# Editing a helical minibinder against a Clostridiaceae calcium-binding protein

The target is a calcium-binding protein from Clostridiaceae, possibly just one domain of it.

Target sequence: MQWDIECKQDERIYNVIKDVEDSDYMGVMNEWGAYLNKNMKFPFEAIVAENEVYYPIEYGDILKVIRISMIDDLHGVIVDVQKGKHNCTIELCQLETNGENKQLLDDYNMWFSNM

The 83-residue starting binder: MTALEREFDAILERLRGLEPDPANPVASVEAAHREMLQLVRAVVKRFEESGEVPDGDLERQARQLYRELRAEARAAIRRILAQ

Predicted structure:
């Protein structure tokens, strides 16, 4: 799959998706799921930075991200999270982090928003 | 309008025209989105084989359609969940 390369972030994104055919959207999602599962450190803290969230999760919440739950063609990478006593799921694309996983999450979110 | 553009517009309009199944409205939108992705794959493979469209342009238009299909499906789900 093609990606316009203007910076180091673009090079990292291209390296994830390059071997998947452009017609194979689910193949690209599966590559992202495998890549993030291999390289992310779980659990980690993230903030809800986007507005497509539902009770009990709210914009600005701080969540503990436990694991990748599933890969969905519409929603992308879905993660298991904890908000206090609540165990729920959220689209990874709704989250930002400042910790060890920042570059990985920023790269995924850049691709998912622009693909 | 090119043949490719007609094919892609038809796919997008099928999703825009979807009436969600009232018994399972969110699931029906998700299933329709998945079906549209399969149609895009089929169209892309056909135009790759014909060579009618330069590969770079085909890839660019397909990526644009993936974005539009995702946006439409997500908007439909948001409307369902807002009720």
């Amino acid at each position: 799959m093609q990606w316009d390369i203007e910076c180091k972030q673009d090079e990292r994104i291209y390296n994830v998706i390059k071997d998947v055919e452009d017609s194979d959207y689910m193949g690209v999602m599966n590559e992202w799921g495998a890549y993030l599962n291999k390289n992310m450190k779980f659990p980690f803290e993230a903030i809800v930075a986007e507005n497509e969230v539902y009770y009990p999760i709210e914009y600005g919440d701080i969540l503990k991200v436990i694991r990748i739950s599933m890969i969905d063609d519409l929603h992308g990478v879905i993660v298991d999270v904890q908000k206090g006593k609540h165990n729920c799921t959220i689209e990874l694309c709704q989250l930002e982090t400042n910790g060890e996983n920042k570059q990985l999450l920023d790269d995924y979110n850049m691709w998912f928003s622009n693909m | 309008m090119t043949a490719l553009e007609r094919e892609f517009d038809a796919i997008l309009e099928r999703l825009r025209g979807l009436e969600p199944d009232p018994a399972n409205p969110v699931a029906s939108v998700e299933a329709a989105h998945r079906e549209m992705l399969q149609l895009v794959r089929a169209v892309v493979k056909r135009f790759e084989e014909s060579g009618e469209v330069p590969d770079g342009d085909l890839e660019r238009q397909a990526r644009q359609l993936y974005r539009e299909l995702r946006a439409e499906a997500r908007a439909a789900i948001r409307r369902i969940l807002a009720q």

The site is mostly loops and rich in acidic residues. It includes the target's N-terminus, Glu21 to Tyr25, Glu52, Tyr54, Asp72 to His75, Glu91, and Phe112 to Met115. The binder faces it with helices 2 and 3.

All structures and outcomes here are computational predictions, untested by experiment. Each candidate is made from, and compared with, the best binder so far, called the incumbent.

## Candidate 1: p.Glu30Arg

With p.Glu30Arg, this binder is predicted to hold the target more loosely. Binder Glu30, on helix 2, hydrogen-bonds to target His75, while the arginine variant cannot be placed reliably. Losing that hydrogen-bond acceptor may be the cause. The start remains the incumbent.

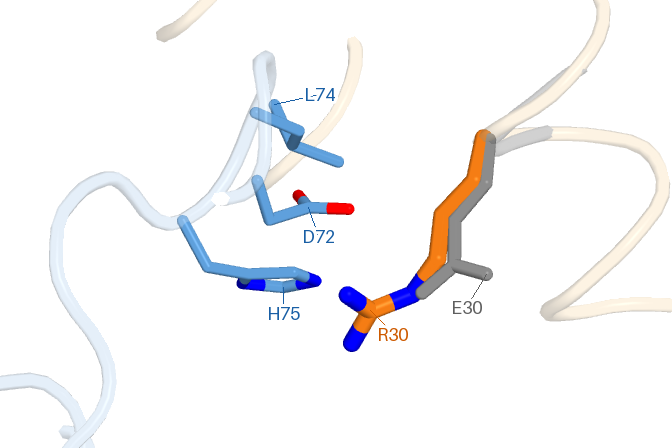
p.Glu30Arg overlaid on the earlier pose, with the old side chain gray, the new one orange, and target Asp72, Leu74 and His75 blue. These views use one predicted model apiece and draw its polar contacts as dashes; the text counts only contacts that most of the models share.

## Candidate 2: p.Arg41Asp and p.Arg74Lys

Built from the incumbent, the variant with p.Arg41Asp and p.Arg74Lys is predicted to be the far stronger binder. On helix 2, Asp41 keeps the arginine's contact with target Ser23 and adds a hydrogen bond to the backbone of target Tyr25, a job that suits a short carboxylate. On helix 3, Lys74 still meets target Leu74 and Glu91 but gives up the salt bridge to target Glu52. Binder His33 also gains a hydrogen bond to target Asp73.

The credit cannot be divided between the edits, and both carry forward.

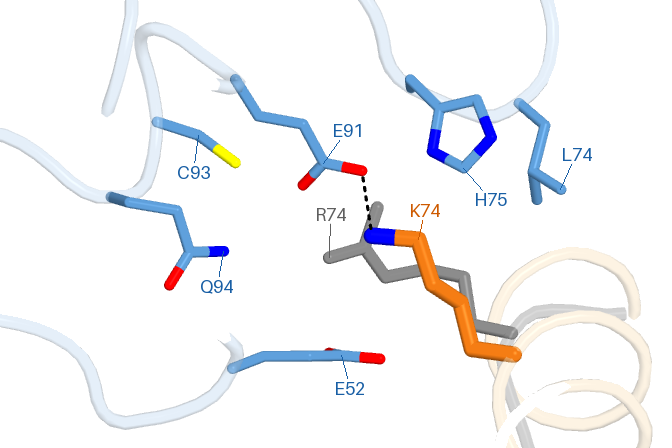
p.Arg74Lys near target Glu52, Leu74 and Glu91.

## Candidate 3: p.Asp41Trp, p.Glu48Gly and p.Arg67Phe

The sequence containing p.Asp41Trp, p.Glu48Gly and p.Arg67Phe is expected to bind far more loosely. No dependable pose emerges. Tryptophan cannot accept the backbone hydrogen bond that binder Asp41 makes, and phenylalanine replaces an arginine resting against target Asn114 and Met115. Glycine removes a negative charge near target Asp22 but may destabilize helix 2. Any of these could contribute, and none is kept.

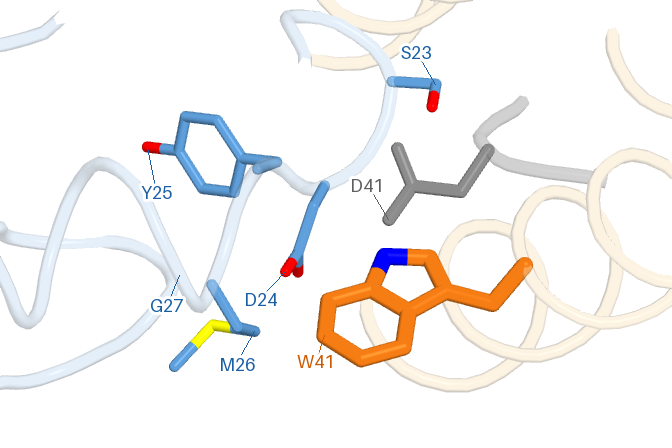
p.Asp41Trp beside target Ser23, Asp24 and Tyr25.

## Candidate 4: p.Asp41Glu, p.Val44Ala and p.Arg60Lys

All told, the variant with p.Asp41Glu, p.Val44Ala and p.Arg60Lys is modelled as binding much more weakly. Binder Glu41 keeps the charge but loses the bond to target Tyr25, suggesting that length matters. Binder Val44 lies against target Asp22 and Ser23, whereas alanine only grazes the serine. Binder position 60 has no stable contact either way. The binder's His33 hydrogen bond also goes, and the incumbent stays.

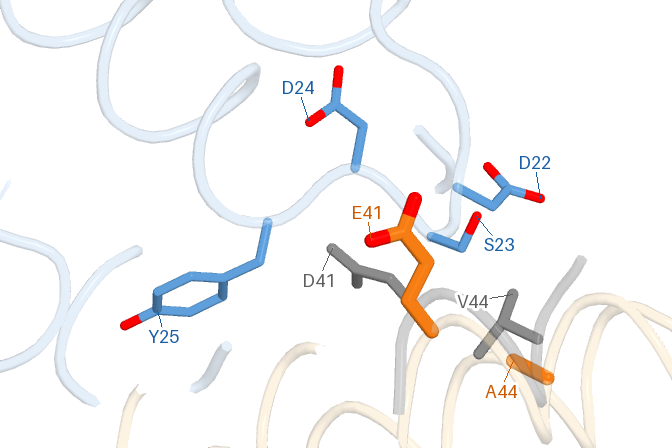
p.Asp41Glu and p.Val44Ala opposite target Asp22 to Tyr25.

## Candidate 5: p.Leu37Arg

Once p.Leu37Arg is made, the predicted interaction is badly undermined. Leu37, on binder helix 2, sits against target Tyr25 and Asp73, and arginine keeps only the tyrosine contact. Binder His33 loses its hold on target Asp73, and binder Asp41 its packing against target Ser23. A long, charged side chain probably disturbs its neighbours here, so the edit is dropped.

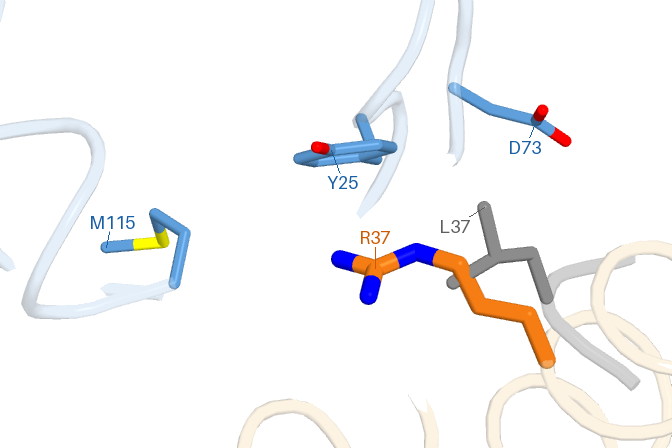
p.Leu37Arg with target Tyr25, Asp73 and Met115.

## Candidate 6: p.Glu59Thr, p.Arg60His and p.Lys74Leu

Let's talk about p.Glu59Thr, p.Arg60His and p.Lys74Leu. Together they hurt predicted binding severely, leaving no trustworthy pose. In the incumbent, Glu59 touches target Gln2, Arg60 has no regular partner, and Lys74 pairs with target Glu91. Leucine cannot form that salt bridge, a plausible but unisolated cause. All three helix 3 edits are discarded.

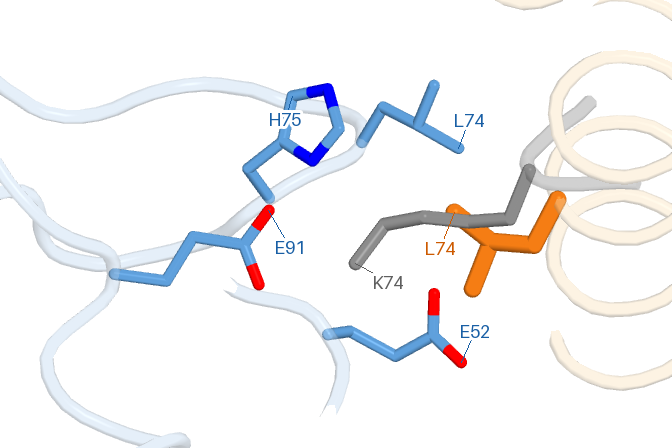
Binder edit p.Lys74Leu near target Glu52, Leu74 and Glu91.

## Candidate 7: p.Asp55Ala and p.Ile77Thr

As for p.Asp55Ala with p.Ile77Thr, the prediction is much looser binding. Binder position 55 makes no lasting target contact before or after, and threonine loses only the isoleucine's light touch on target Leu74. Binder Arg34 also stops packing against target Asp73. These small changes do not explain so large a drop. The incumbent stands.

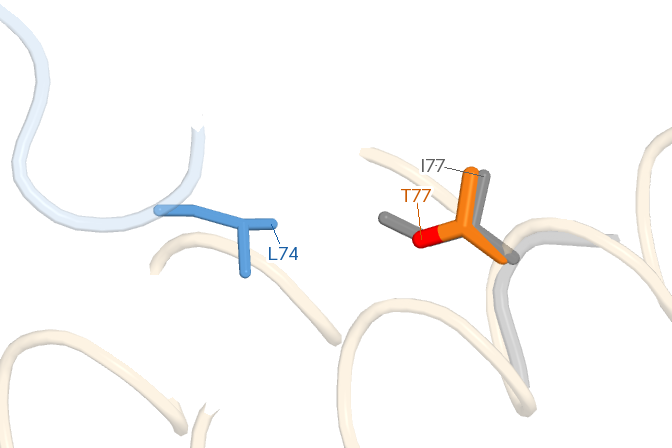
p.Ile77Thr beside target Leu74.

## Candidate 8: p.Arg34Ala, p.Asp41Glu and p.Tyr66Ser

The variant built with p.Arg34Ala, p.Asp41Glu and p.Tyr66Ser is computed to be by far the weaker binder, and its placement is uncertain. Alanine cannot keep the salt bridge to target Asp73, glutamate again lengthens binder position 41, and serine removes a ring that lies against target Tyr25 and Met115. The effects cannot be separated, and nothing carries forward.

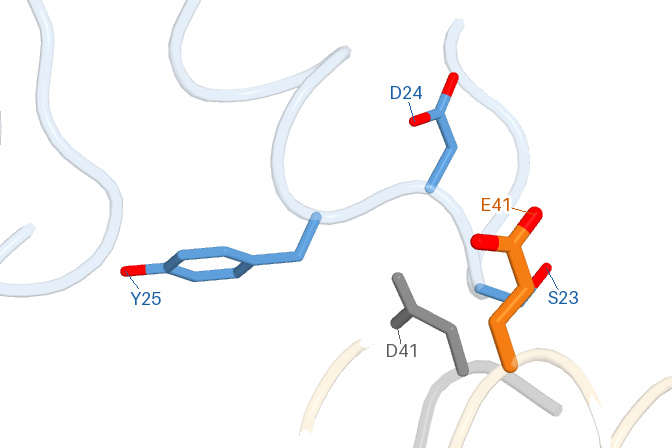
p.Asp41Glu with target Ser23, Asp24 and Tyr25.

## Candidate 9: p.Arg34Thr and p.Leu81Gln

The sequence containing p.Arg34Thr and p.Leu81Gln is predicted to bind far more loosely. Binder Thr34 offers target Asp73 a hydrogen bond in place of a salt bridge and packing, and binder His33 loses its bond to that aspartate. At the end of helix 3, Gln81 only brushes target Tyr54, which leucine leans on. Either edit could be costly, and both are dropped.

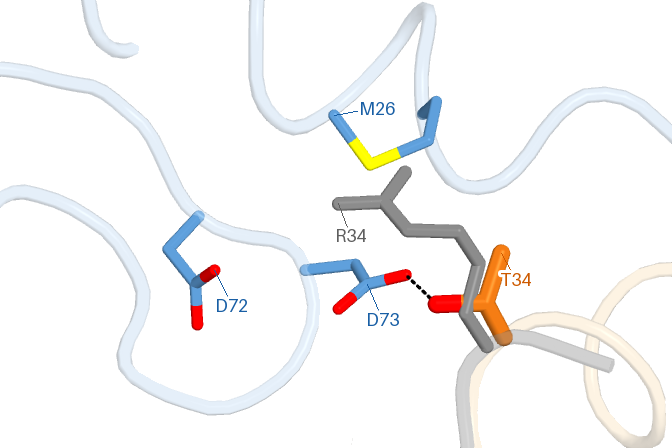
p.Arg34Thr facing target Asp72 and Asp73.

## Candidate 10: p.Arg34Lys and p.Tyr66Val

Overall, the variant with p.Arg34Lys and p.Tyr66Val is expected to bind much more weakly. Binder Lys34 hardly reaches target Asp73, hinting that charge alone cannot replace arginine's reach and shape. Binder Val66 retains target Tyr25 but loses Met115. That tyrosine also loses its contacts with binder Leu37 and Asp41, the latter now hydrogen-bonding to target Ser23. The incumbent is unchanged.

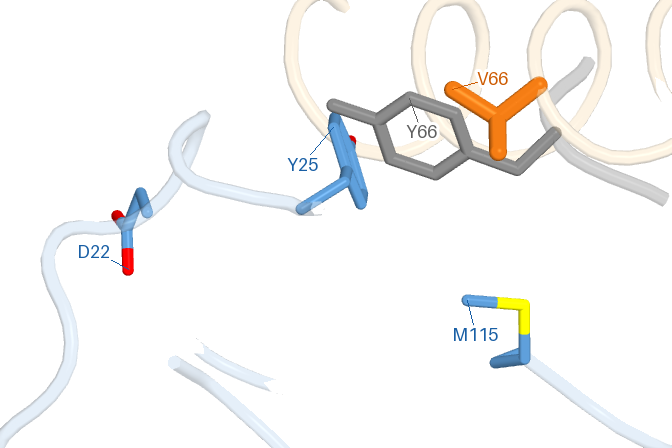
p.Tyr66Val near target Asp22, Tyr25 and Met115.

## Candidate 11: p.Arg70Lys

Once p.Arg70Lys is made, the modelled interaction is greatly weakened. On helix 3, lysine keeps arginine's packing against target Leu74 and Phe112 and its hydrogen bonds to the backbone of target Phe112 and Met115, so the local contacts do not explain the result. The cost may be indirect: binder His33 loses its bond to target Asp73, and binder Glu59 approaches the like-charged target Asp4. Arginine stays.

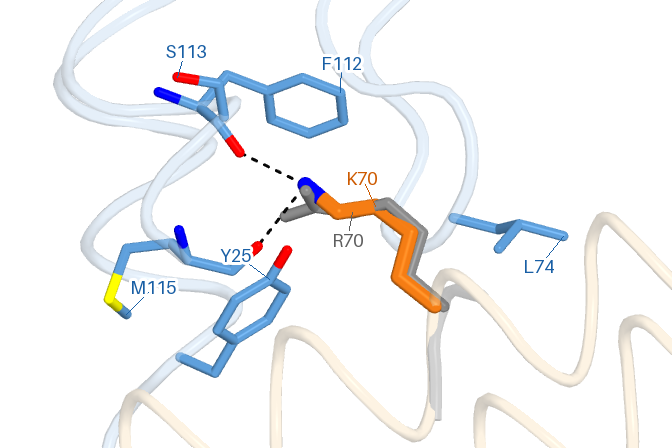
p.Arg70Lys among target Leu74, Phe112 and Met115.

## Candidate 12: p.Tyr66Arg

Consider p.Tyr66Arg. It helps predicted binding. On helix 3, arginine preserves the tyrosine's packing against target Tyr25 and Met115 and adds a hydrogen bond to the latter's backbone. A long stem with a hydrogen-bond-donating tip probably suits this partly greasy, partly polar spot. Binder Arg34 also gains a backbone hydrogen bond with target Asp73. This becomes the incumbent.

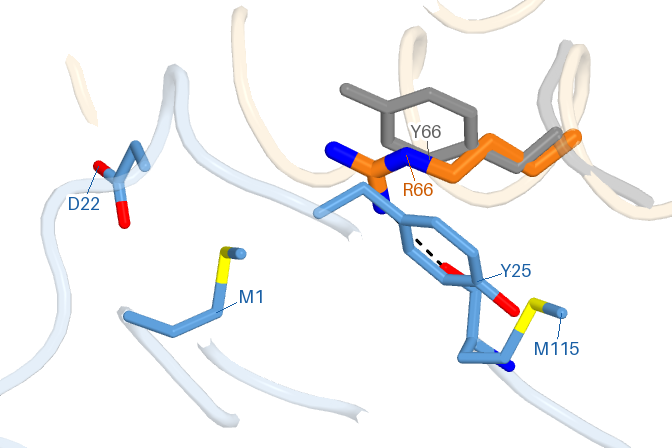
p.Tyr66Arg with target Asp22, Tyr25 and Met115.

## Candidate 13: p.Asp41His, p.Arg63Ile and p.Arg70Ser

With p.Asp41His, p.Arg63Ile and p.Arg70Ser, this binder is predicted to hold on far more loosely, without a reliable pose. Histidine replaces the carboxylate bonded to target Tyr25, isoleucine cannot form the salt bridge to target Asp4, and serine is probably too short to reach target Phe112. No single edit can be blamed, and none is retained.

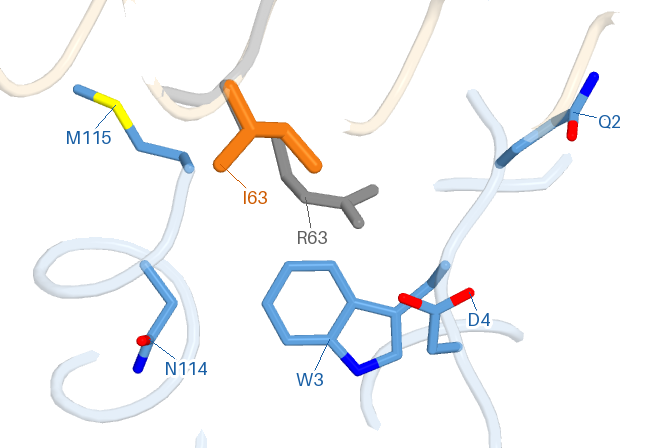
p.Arg63Ile overlaid on the earlier pose, near target Trp3, Asp4 and Met115.

## Candidate 14: p.Leu37Met, p.Pro54Asp and p.Glu59Ser

Made from the incumbent, the variant with p.Leu37Met, p.Pro54Asp and p.Glu59Ser is the stronger binder by prediction. Binder Glu59 sits near the similarly negative target Asp22, whereas serine hydrogen-bonds to it. Binder Arg66 moves its hydrogen bond from the backbone of target Met115 to that of Asp22. Binder Met37 keeps target Tyr25 but not Asp73, and binder loop position 54 has no settled contact either way.

Relief of charge repulsion is a reasonable guess, though no candidate isolates it. All three carry forward.

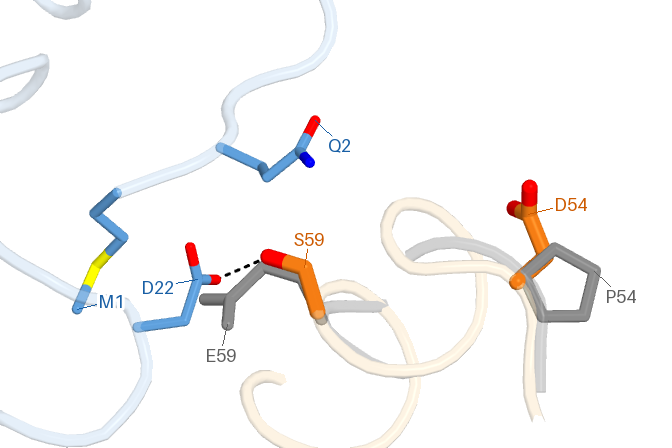
p.Glu59Ser and p.Pro54Asp with target Met1, Gln2 and Asp22.

## Candidate 15: p.Asp41Met

The sequence containing p.Asp41Met is computed to bind much more loosely. Methionine still touches target Ser23 but loses the backbone bond to target Tyr25. Binder Ser59 and Arg66 lose their bonds to target Asp22, and binder Arg60 loses the salt bridge it makes to target Asp4 in the incumbent. This single edit suggests that the aspartate anchors the surrounding network, and it stays.

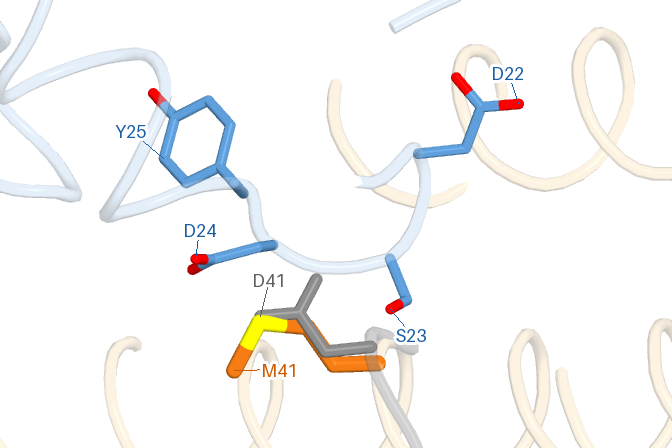
p.Asp41Met alongside target Asp22 to Tyr25.

## Candidate 16: p.Arg63Gln

All told, the p.Arg63Gln variant is predicted to bind about the same. Glutamine keeps the hydrogen bond to the backbone of target Gln2 while giving up contacts with target Trp3, Met115 and Asp4. Those apparently add little, salt bridge included. The incumbent keeps its place.

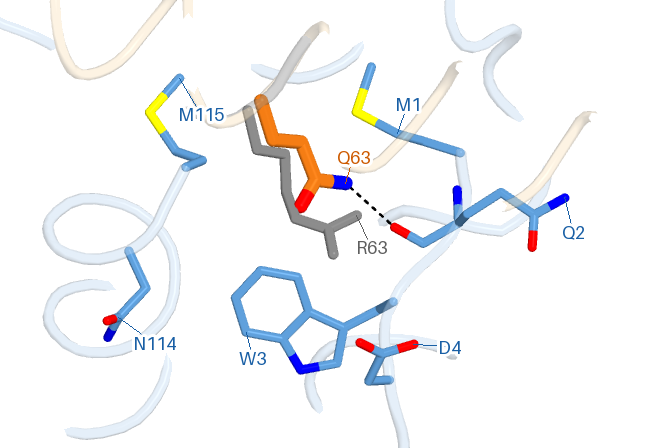
p.Arg63Gln near target Gln2, Trp3, Asp4 and Met115.

## Candidate 17: p.Arg78Pro

Once p.Arg78Pro is made, the predicted interaction is roughly preserved. A salt bridge to target Glu52 gives way to a faint contact with target Tyr54. Proline usually disrupts helices, but may be tolerated this near the end of helix 3. The edit is not adopted.

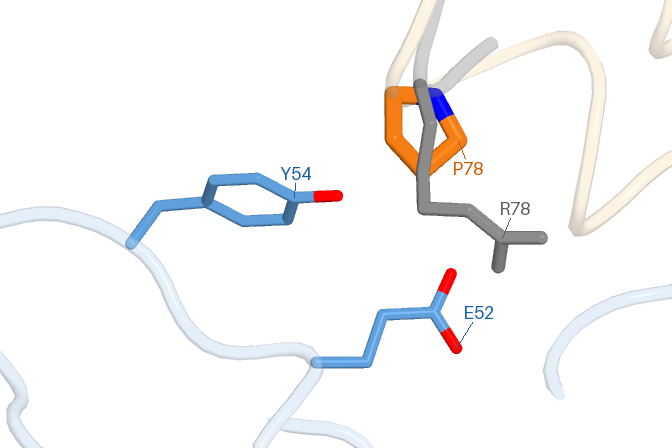
p.Arg78Pro beside target Glu52 and Tyr54.

## Candidate 18: p.Gln38Glu

Let's talk about p.Gln38Glu. It leaves expected binding essentially unchanged. Neither side chain consistently touches the target from this helix 2 position, which probably explains why the extra charge matters so little. The incumbent remains.

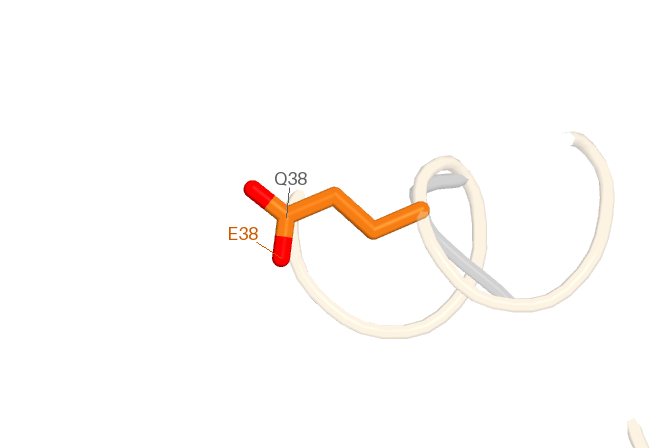
p.Gln38Glu, with no target residue close enough to draw.

## What this target wants from a binder

The best design overall is candidate 14, predicted to bind far better than the start. It carries p.Leu37Met, p.Arg41Asp, p.Pro54Asp, p.Glu59Ser, p.Tyr66Arg and p.Arg74Lys.

Final sequence: MTALEREFDAILERLRGLEPDPANPVASVEAAHREMMQLVDAVVKRFEESGEVDDGDLSRQARQLRRELRAEAKAAIRRILAQ

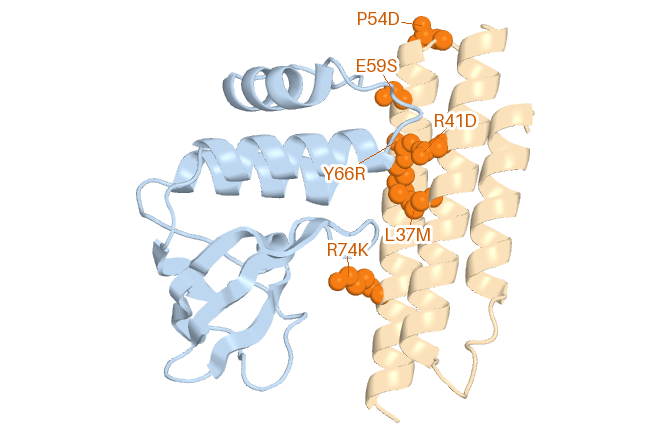
The final complex, with the target pale blue, the binder pale orange and side chains that differ from the start as orange spheres.

On binder helix 2, the predictions favor aspartate at 41 for the backbone of target Tyr25, a hydrophobic leucine or methionine at 37, and glutamate at 30 for target His75. Binder His33 and Arg34 hold target Asp73, and several weaker candidates lose the histidine's hydrogen bond.

On helix 3, they favor arginines at 66 and 70, which combine packing with hydrogen bonds to the target backbone. A small, neutral, polar residue at 59 and a positive one at 74 also look useful, though that evidence comes from combined edits. Binder positions 38, 63 and 78 each tolerate the single edit tried.

The predictions argue against longer side chains at binder position 41, arginine at 30 or 37, and assuming that lysine can stand in for arginine. Acidic as this site is, positive charge appears to help only where the geometry fits.